Engineer: The target is the 30S ribosomal protein S5 alanine N-acetyltransferase from Alphaproteobacteria, or possibly one domain of it. The starting design, a helical minibinder of 77 residues, sits against its N-terminal helix.

Target sequence: MSMREVLETITGRRPQLQLTSSNIILRIPEAADFLEYVRVRRANAERLRPVEPSWARDALSRSGFRRRLRHAQDLHQRQQGMALFMFLKDTNKLVGGVTLSWLDEGRPGTAMVGYWLDGVHEGQGLMKEGLVEVCRHAHVHCKIRRIEAACLPENMRSVHLLEACGFQREGLARQYLNINGAHRDHLLFARVQADPLTSE

Starting binder sequence: SKAEYEEFFLMASELVRYLEVAAAEDPKFDEQLAKVKVIRKKSLATPKTDDPEDEKKHKALQKQFMETQGEVLKLRQ

Folding the sequences together gives this model.
Amino acid sequence: MSMREVLETITGRRPQLQLTSSNIILRIPEAADFLEYVRVRRANAERLRPVEPSWARDALSRSGFRRRLRHAQDLHQRQQGMALFMFLKDTNKLVGGVTLSWLDEGRPGTAMVGYWLDGVHEGQGLMKEGLVEVCRHAHVHCKIRRIEAACLPENMRSVHLLEACGFQREGLARQYLNINGAHRDHLLFARVQADPLTSE
Amino acid sequence: SKAEYEEFFLMASELVRYLEVAAAEDPKFDEQLAKVKVIRKKSLATPKTDDPEDEKKHKALQKQFMETQGEVLKLRQ
């Protein structure tokens, strides 16, 4: 038994979550991921900031990363979601992340998904593979009937990705989120458990 | 590696938080709480480098931590 596994036994914490598919592994972030996370996020900041909620000033600091780790553990341990890093199976390189949060008390069985991908790995089907695996796990093992996503209307890569993962457009949410200092309209998408995992 | 030692520090901090609650309810955990607090403090004070002396110190702390974890498991029974 590893030190981490024994600690989980002592504290009564749920075993760590890892999902495996053909080319990738998705797992809860660990302290060891810090430097690679910062490198990848920094290299992608110009592409990601315009489409994500505003980054905290210390988002790429060690303290900012510890907050991210704590958040991911809290989601998992309280069964309120999953915040996973996505890695290439063959190289163990960090390539992105997928976060699924339960919308819980008012809408049991509904979750919201967010994701990001290292730009050097675009066009390889990796995020489609990752989203399909996370959605499948949520529907099959987490009692999630409906998964929602939102993206900026001009974010065509996300629009196409969501459609490829079986999400359907449901509307436009006006001034939905503060993105890079301004409240922005978003396209709203959803998939339900009965939907095919891909549009193909 | 530096990343492994940082993960260790987080694990030690988690066990301290657990034992602070447990020892407040049952003093049989006081010794283990004190041991893990010392292990955590020494881990923070030890440079997180690939220097063989630093690695030796970290591995010794890991061994002590695993032993203390085993003691906590026995006390819970």

What holds them together?

Analyst: The structures and outcomes here are all computed rather than measured, so they are plausible but unconfirmed. Binder Phe8, Met11, Leu15 and Tyr18 on helix 1, with Gln62, Phe65, Met66, Gln69, Val72, Leu73 and Arg76 on helix 3, cover a largely hydrophobic stripe: target Met3, Val6, Leu7, Ile10 and Thr11. Binder Glu7 and Glu14 form salt bridges with target Arg4. Each step is compared with the reference, the best design so far.

Engineer: Would the binder bind better or worse after mutating Arg76 to Tyr?

Analyst: Neither, it is predicted to be similar. The arginine touches target Ile10 and hydrogen-bonds to the backbone of Thr9 and Ile10. With tyrosine the binder shifts and the ring rests on target Arg13, which may offset the lost bonds. The starting design remains the reference.

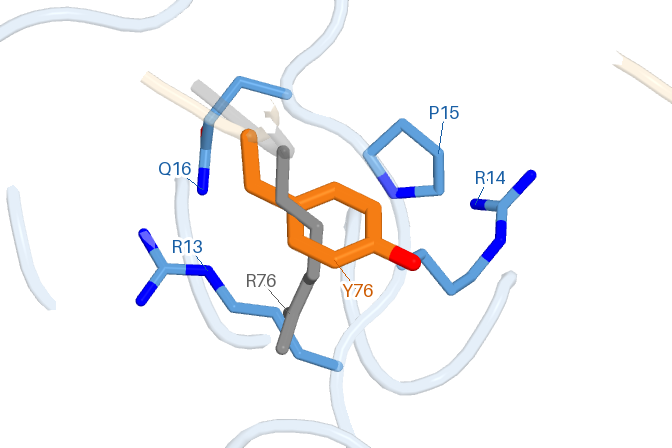
Arg76 to Tyr near target Arg13, Arg14, Pro15 and Gln16, with the old binder overlaid on the new pose, the old side chain gray, the new one orange and target residues blue. Each close-up shows one of several predicted models, with close polar atoms joined by dashes; the text goes by what most predictions agree on, which may be fewer bonds.

Engineer: Suppose Gln69 to Leu were present. Would this be a poorer binder?

Analyst: No, it is expected to be about as good, so the reference stands. Glutamine hydrogen-bonds to the backbone of target Met3 and touches Val6 and Ile10. Leucine trades that bond for nonpolar contact with Met3, Val6, Leu7 and Ile10, while the binder moves and its Leu15 leaves target Ile10. The gains and losses seem to cancel.

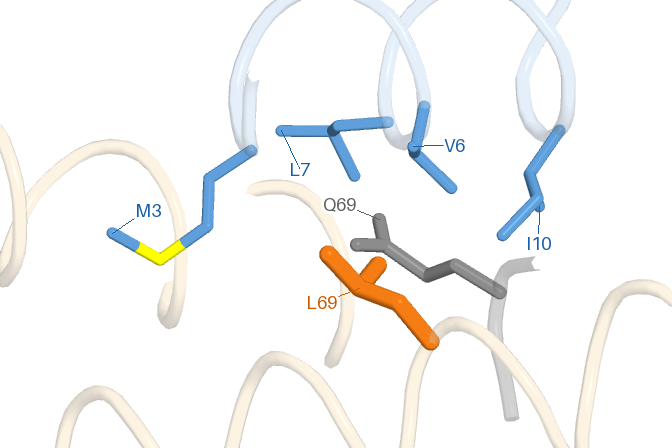
Gln69 to Leu beside target Met3, Val6, Leu7 and Ile10.

Engineer: Explain whether the Gln69 to Tyr variant gains or loses affinity compared with the reference.

Analyst: It loses predicted affinity and is set aside. The variant has no reliable placement on the target, so what replaces the glutamine's contacts is unknown. A large, rigid ring may fit poorly this close to the target helix.

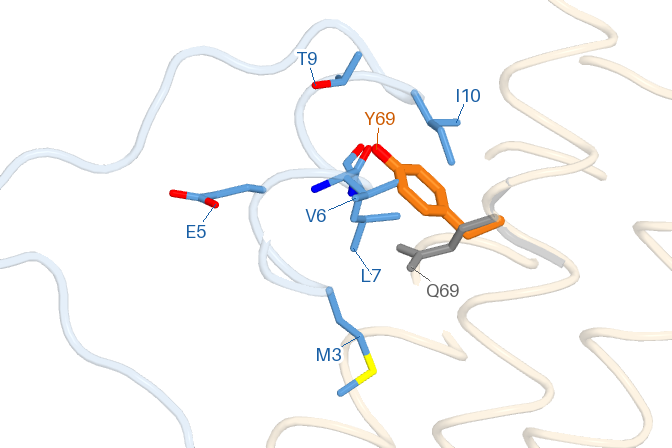
Gln69 to Tyr, overlaid on the earlier pose, near target Met3, Val6, Leu7 and Ile10.

Engineer: Would binding be better or worse after Ala3 to Tyr?

Analyst: Neither, the prediction is similar. This alanine, early in binder helix 1, has no consistent partner, whereas tyrosine reaches target Ala31, Ala32, Phe34 and Leu35. The extra contact brings no evident benefit, and alanine stays.

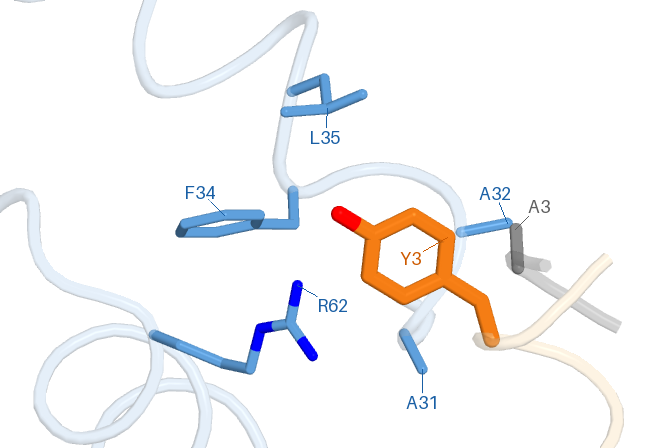
Ala3 to Tyr with target Ala31, Ala32, Phe34, Leu35 and Arg62.

Engineer: Suppose the step is Gln69 to Val. Does the binder become poorer?

Analyst: Yes, it is predicted to be poorer, and the mutation is dropped. Its pose is too uncertain to compare contacts. Valine cannot make glutamine's hydrogen bond, but neither can the tolerated leucine, so a likelier cause is its branching next to the backbone, which suits helices poorly.

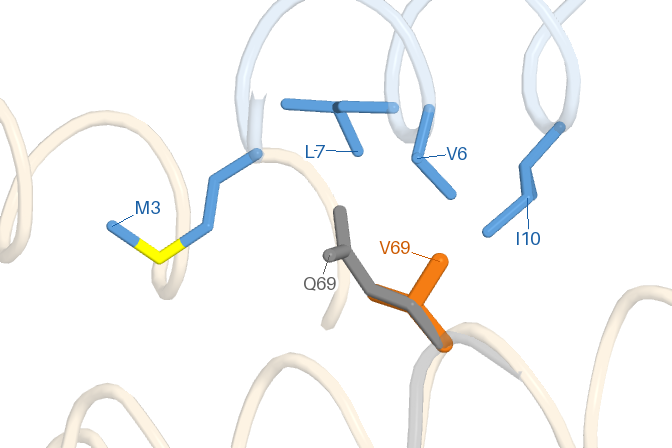
Gln69 to Val, overlaid on the earlier pose, with target Met3, Val6, Leu7 and Ile10.

Engineer: Does Glu7 to Asp gain or lose affinity?

Analyst: Neither; computed affinity is conserved. The shorter acid on helix 1 still forms the salt bridge with target Arg4, which suggests either length serves. The reference keeps glutamate.

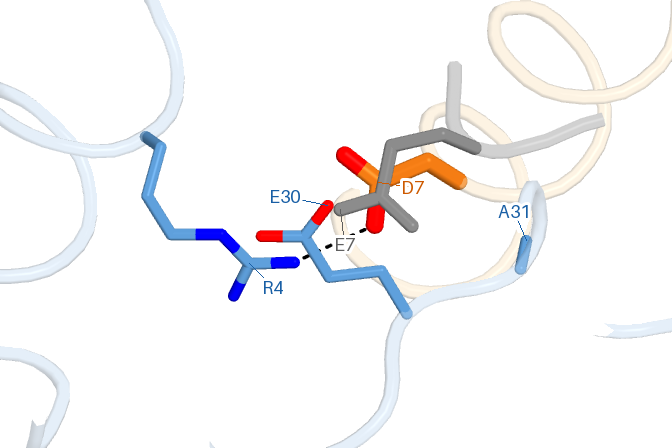
Glu7 to Asp near target Arg4, Glu30 and Ala31.

Engineer: Would the binder do better or worse with Gln69 to Ser?

Analyst: Neither, binding is expected to be similar. Serine loses the hydrogen bond to target Met3 and only grazes Val6 and Ile10, while binder Met66 picks up target Val6, perhaps compensating. The glutamine's bond looks dispensable, but the reference is unchanged.

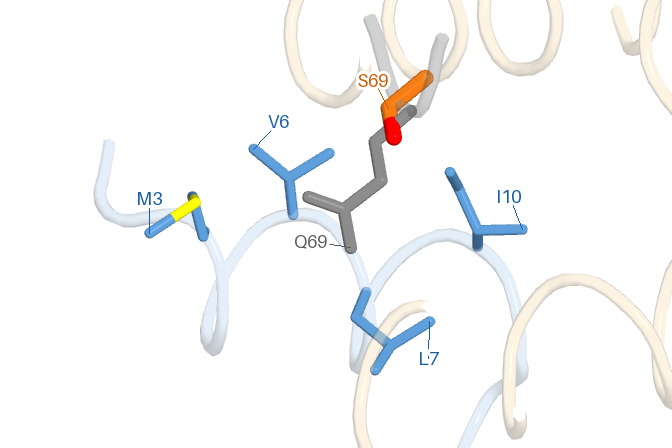
Gln69 to Ser facing target Met3, Val6, Leu7 and Ile10.

Engineer: Suppose Glu7 to Asn and Phe65 to Ile were both present. Would that make a poorer binder?

Analyst: Yes, a poorer one by prediction, and neither is kept. No dependable pose emerges. Asparagine lacks the charge that pairs with target Arg4, and isoleucine replaces the ring lying against target Met3. Either or both could be responsible.

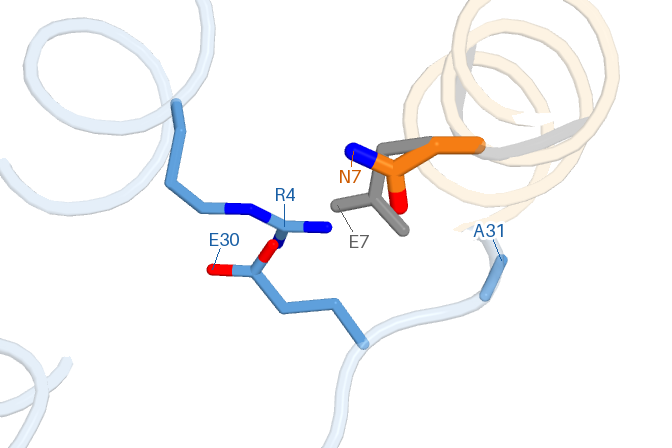
Glu7 to Asn, overlaid on the earlier pose, near target Arg4, Glu30 and Ala31.

Engineer: Explain whether Leu10 to Val together with Arg76 to Val gains or loses affinity.

Analyst: Neither; modelled affinity holds, and so does the reference. On helix 1, valine meets target Gln18 where leucine has no regular contact. At position 76, valine gives up the arginine's hold on target Thr9 and Ile10. The binder shifts, and its Gln69 packs against target Met3 instead of Ile10. These effects may balance.

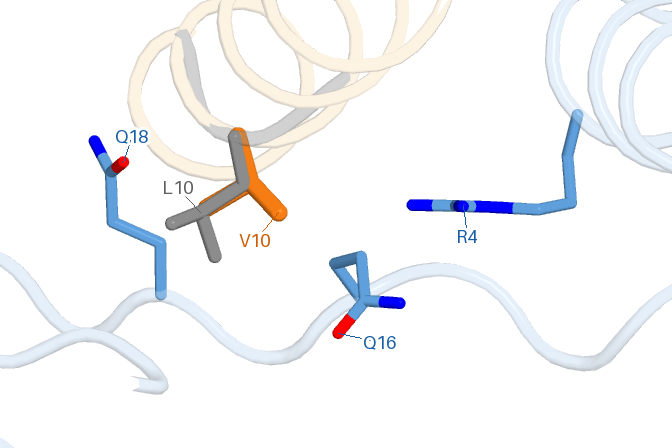
Leu10 to Val near target Arg4, Gln16 and Gln18, with the old binder overlaid on the new pose.

Engineer: Would binding be better or worse after Met11 to Tyr?

Analyst: Worse, according to the prediction, so methionine stays. From helix 1 it lies against target Met3, Arg4 and Leu7. The tyrosine variant cannot be placed with confidence, but a stiff ring with a polar tip plausibly fits that surface less well than a flexible chain.

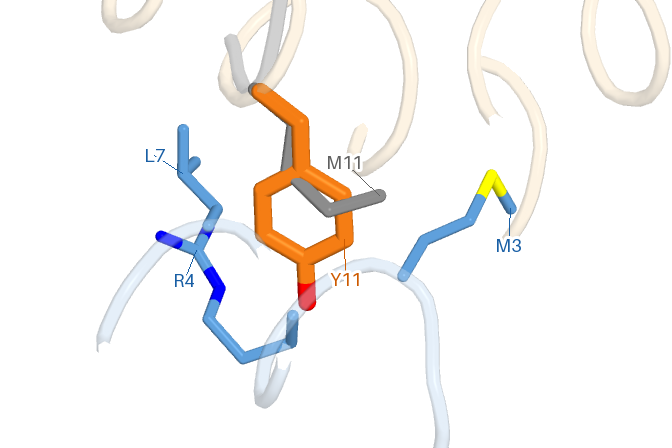
Met11 to Tyr, overlaid on the earlier pose, with target Met3, Arg4 and Leu7.

Engineer: Suppose Gln69 to Met were present. Would this become a poorer binder?

Analyst: No, it is predicted to be a far better one, and it becomes the reference. Methionine exchanges the backbone hydrogen bond for packing across target Met3, Val6, Leu7 and Ile10. The binder repositions: its Leu15 leaves target Ile10, its Glu6 forms a salt bridge with target Lys89, and its Phe9 meets target Ile25 and Lys89.

Leucine at position 69 touches the same residues without a gain, so hydrophobicity alone is not the explanation. Methionine's longer, unbranched chain may allow a fit that also brings helix 1 against the neighbouring target strand and loop.

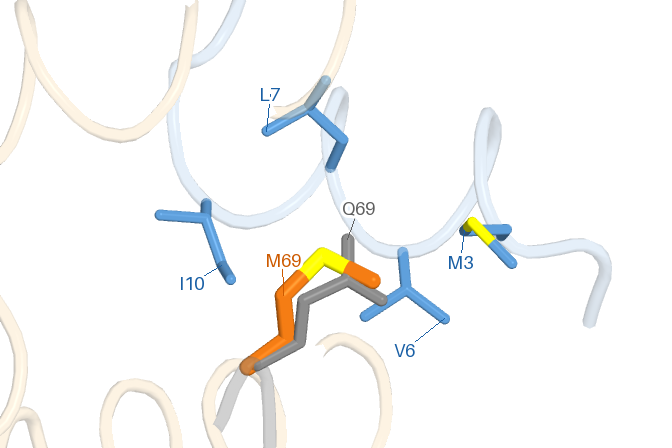
Gln69 to Met among target Met3, Val6, Leu7 and Ile10, with the old binder overlaid on the new pose.

Engineer: Against that reference, does Phe9 to Glu with Gln62 to Lys gain or lose affinity?

Analyst: It loses a great deal of predicted affinity, and both mutations are discarded. Glutamate makes none of the ring's contacts with target Ile25 and Lys89, while lysine at 62 still touches target Met3. The pose changes, binder Glu6 parts from target Lys89, and binder Leu10 loses the contacts it now has with target Thr20 and Ile25. That points toward the missing ring, though the two mutations are not separated.

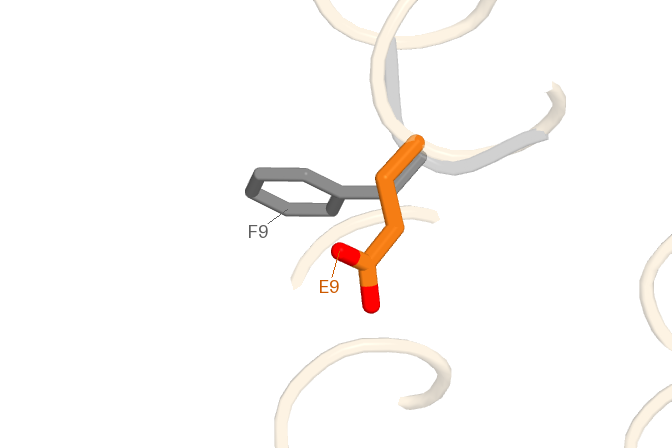
Phe9 to Glu, with the old binder overlaid on the new pose and no target residue near enough to draw.

Engineer: Would the binder bind better or worse after Lys48 to Arg and Arg76 to Gln?

Analyst: Better, as modelled, and both enter the reference. Neither residue at 48, on helix 2, has a steady target partner. Glutamine at 76 keeps the packing and backbone hydrogen bond with target Ile10 but drops the bond to Thr9. Elsewhere, binder Glu14 gains contact with target Pro15, and binder Tyr18 hydrogen-bonds to the backbone of target Ile10. The benefit may be indirect, and cannot be assigned to either mutation alone.

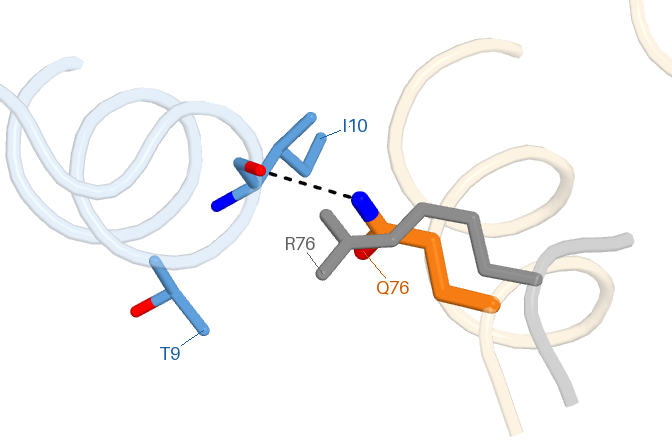
Arg76 to Gln beside target Thr9 and Ile10.

Engineer: Suppose the step is Phe65 to Gly. Is the binder poorer?

Analyst: Yes, it is expected to be far poorer, so phenylalanine stays. Glycine has no side chain to cover target Met3, and binder Gln62 loses that residue too. Binder Leu10 and Arg40 let go of target Ile25 and Asn92 respectively. New contacts from binder Leu15 to target Ile10 and binder Met66 to target Val6 do not make up for it. Glycine may also loosen helix 3.

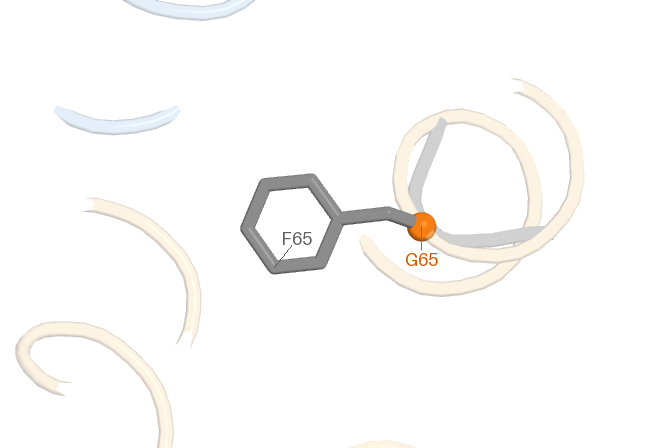
Phe65 to Gly, with the old binder overlaid on the new pose and no target residue close enough to show.

Engineer: Explain whether Leu44 to Pro with Met66 to Arg gains or loses affinity.

Analyst: Computed affinity falls sharply, and neither is carried forward. Proline loses the leucine's contact with target Lys89, while arginine, like methionine, touches target Met3. Binder Glu6 and Phe9 also leave target Lys89, and binder Leu10 leaves target Thr20. Proline could distort helix 2, and arginine brings charge to a nonpolar patch; their shares are unknown.

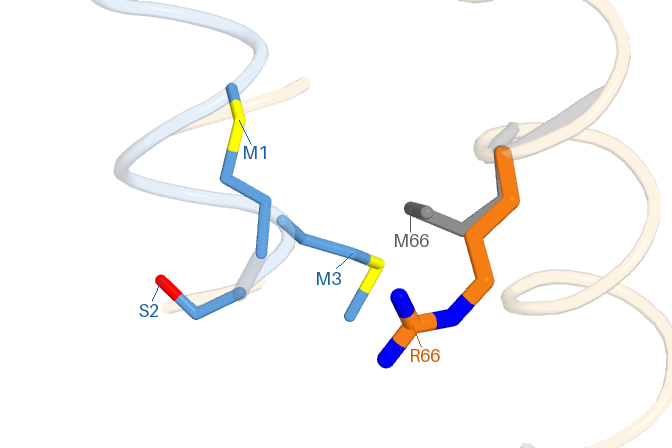
Met66 to Arg near target Met1, Ser2 and Met3, with the old binder overlaid on the new pose.

Engineer: Would binding be better or worse after Pro47 to Leu?

Analyst: Better, by prediction, and the mutation is kept. The proline on helix 2 has no lasting target contact, and leucine only brushes target Lys89. Its neighbours change more: binder Leu44 now touches target Asp90, and binder Arg48 forms a salt bridge with that aspartate and a hydrogen bond to target Asn23. Replacing proline may free the backbone to present those side chains.

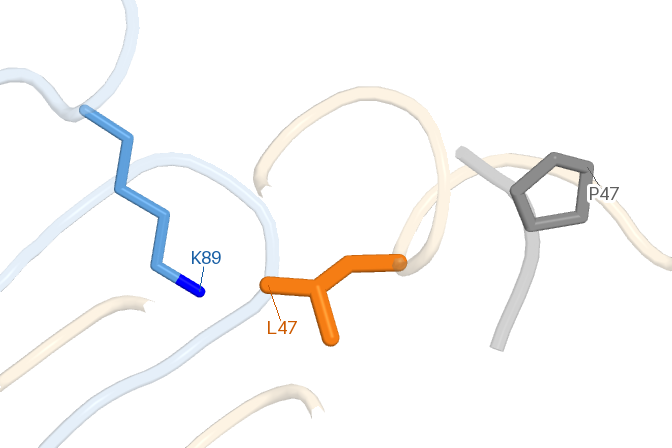
Pro47 to Leu beside target Lys89, with the old binder overlaid on the new pose.

Engineer: Which design comes out best overall?

Analyst: The one carrying Pro47 to Leu, Lys48 to Arg, Gln69 to Met and Arg76 to Gln. It is predicted to bind far better than the start, with a confidently modelled interface.

Final binder sequence: SKAEYEEFFLMASELVRYLEVAAAEDPKFDEQLAKVKVIRKKSLATLRTDDPEDEKKHKALQKQFMETMGEVLKLQQ

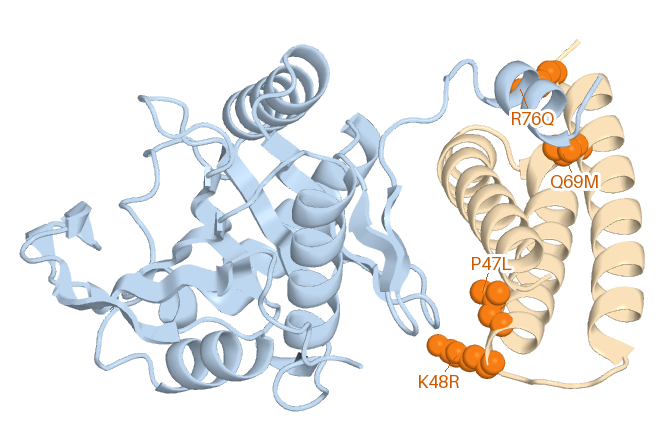
The final complex, with the target pale blue, the binder pale orange and the side chains that differ from the start as orange spheres.

Engineer: What does this target want from a binder?

Analyst: The predictions favor nonpolar cover over target Met3, Val6, Leu7 and Ile10, especially flexible methionines at binder positions 11 and 69 and phenylalanine at 65. Beside that stripe, they favor binder Phe9 and Leu10 against target Ile25, and binder Leu44 against the target's Lys89 and Asp90 loop.

Around the edge, the favored design matches charges: binder Glu6, Glu14, Arg17 and Arg48 pair with target Lys89, Arg4, Glu30 and Asp90 respectively, though no step isolates those pairs. Leucine is preferred to proline at binder position 47, while 76 tolerates varied side chains.

In the binder, the predictions argue against tyrosine at 11 or 69, valine at 69 and glycine at 65. They also disfavor Asn7 with Ile65, Glu9 with Lys62, and Pro44 with Arg66, each judged only as a pair. Added contact alone is not enough: they favor a binder that covers the hydrophobic helix while also reaching the adjacent strands and loops.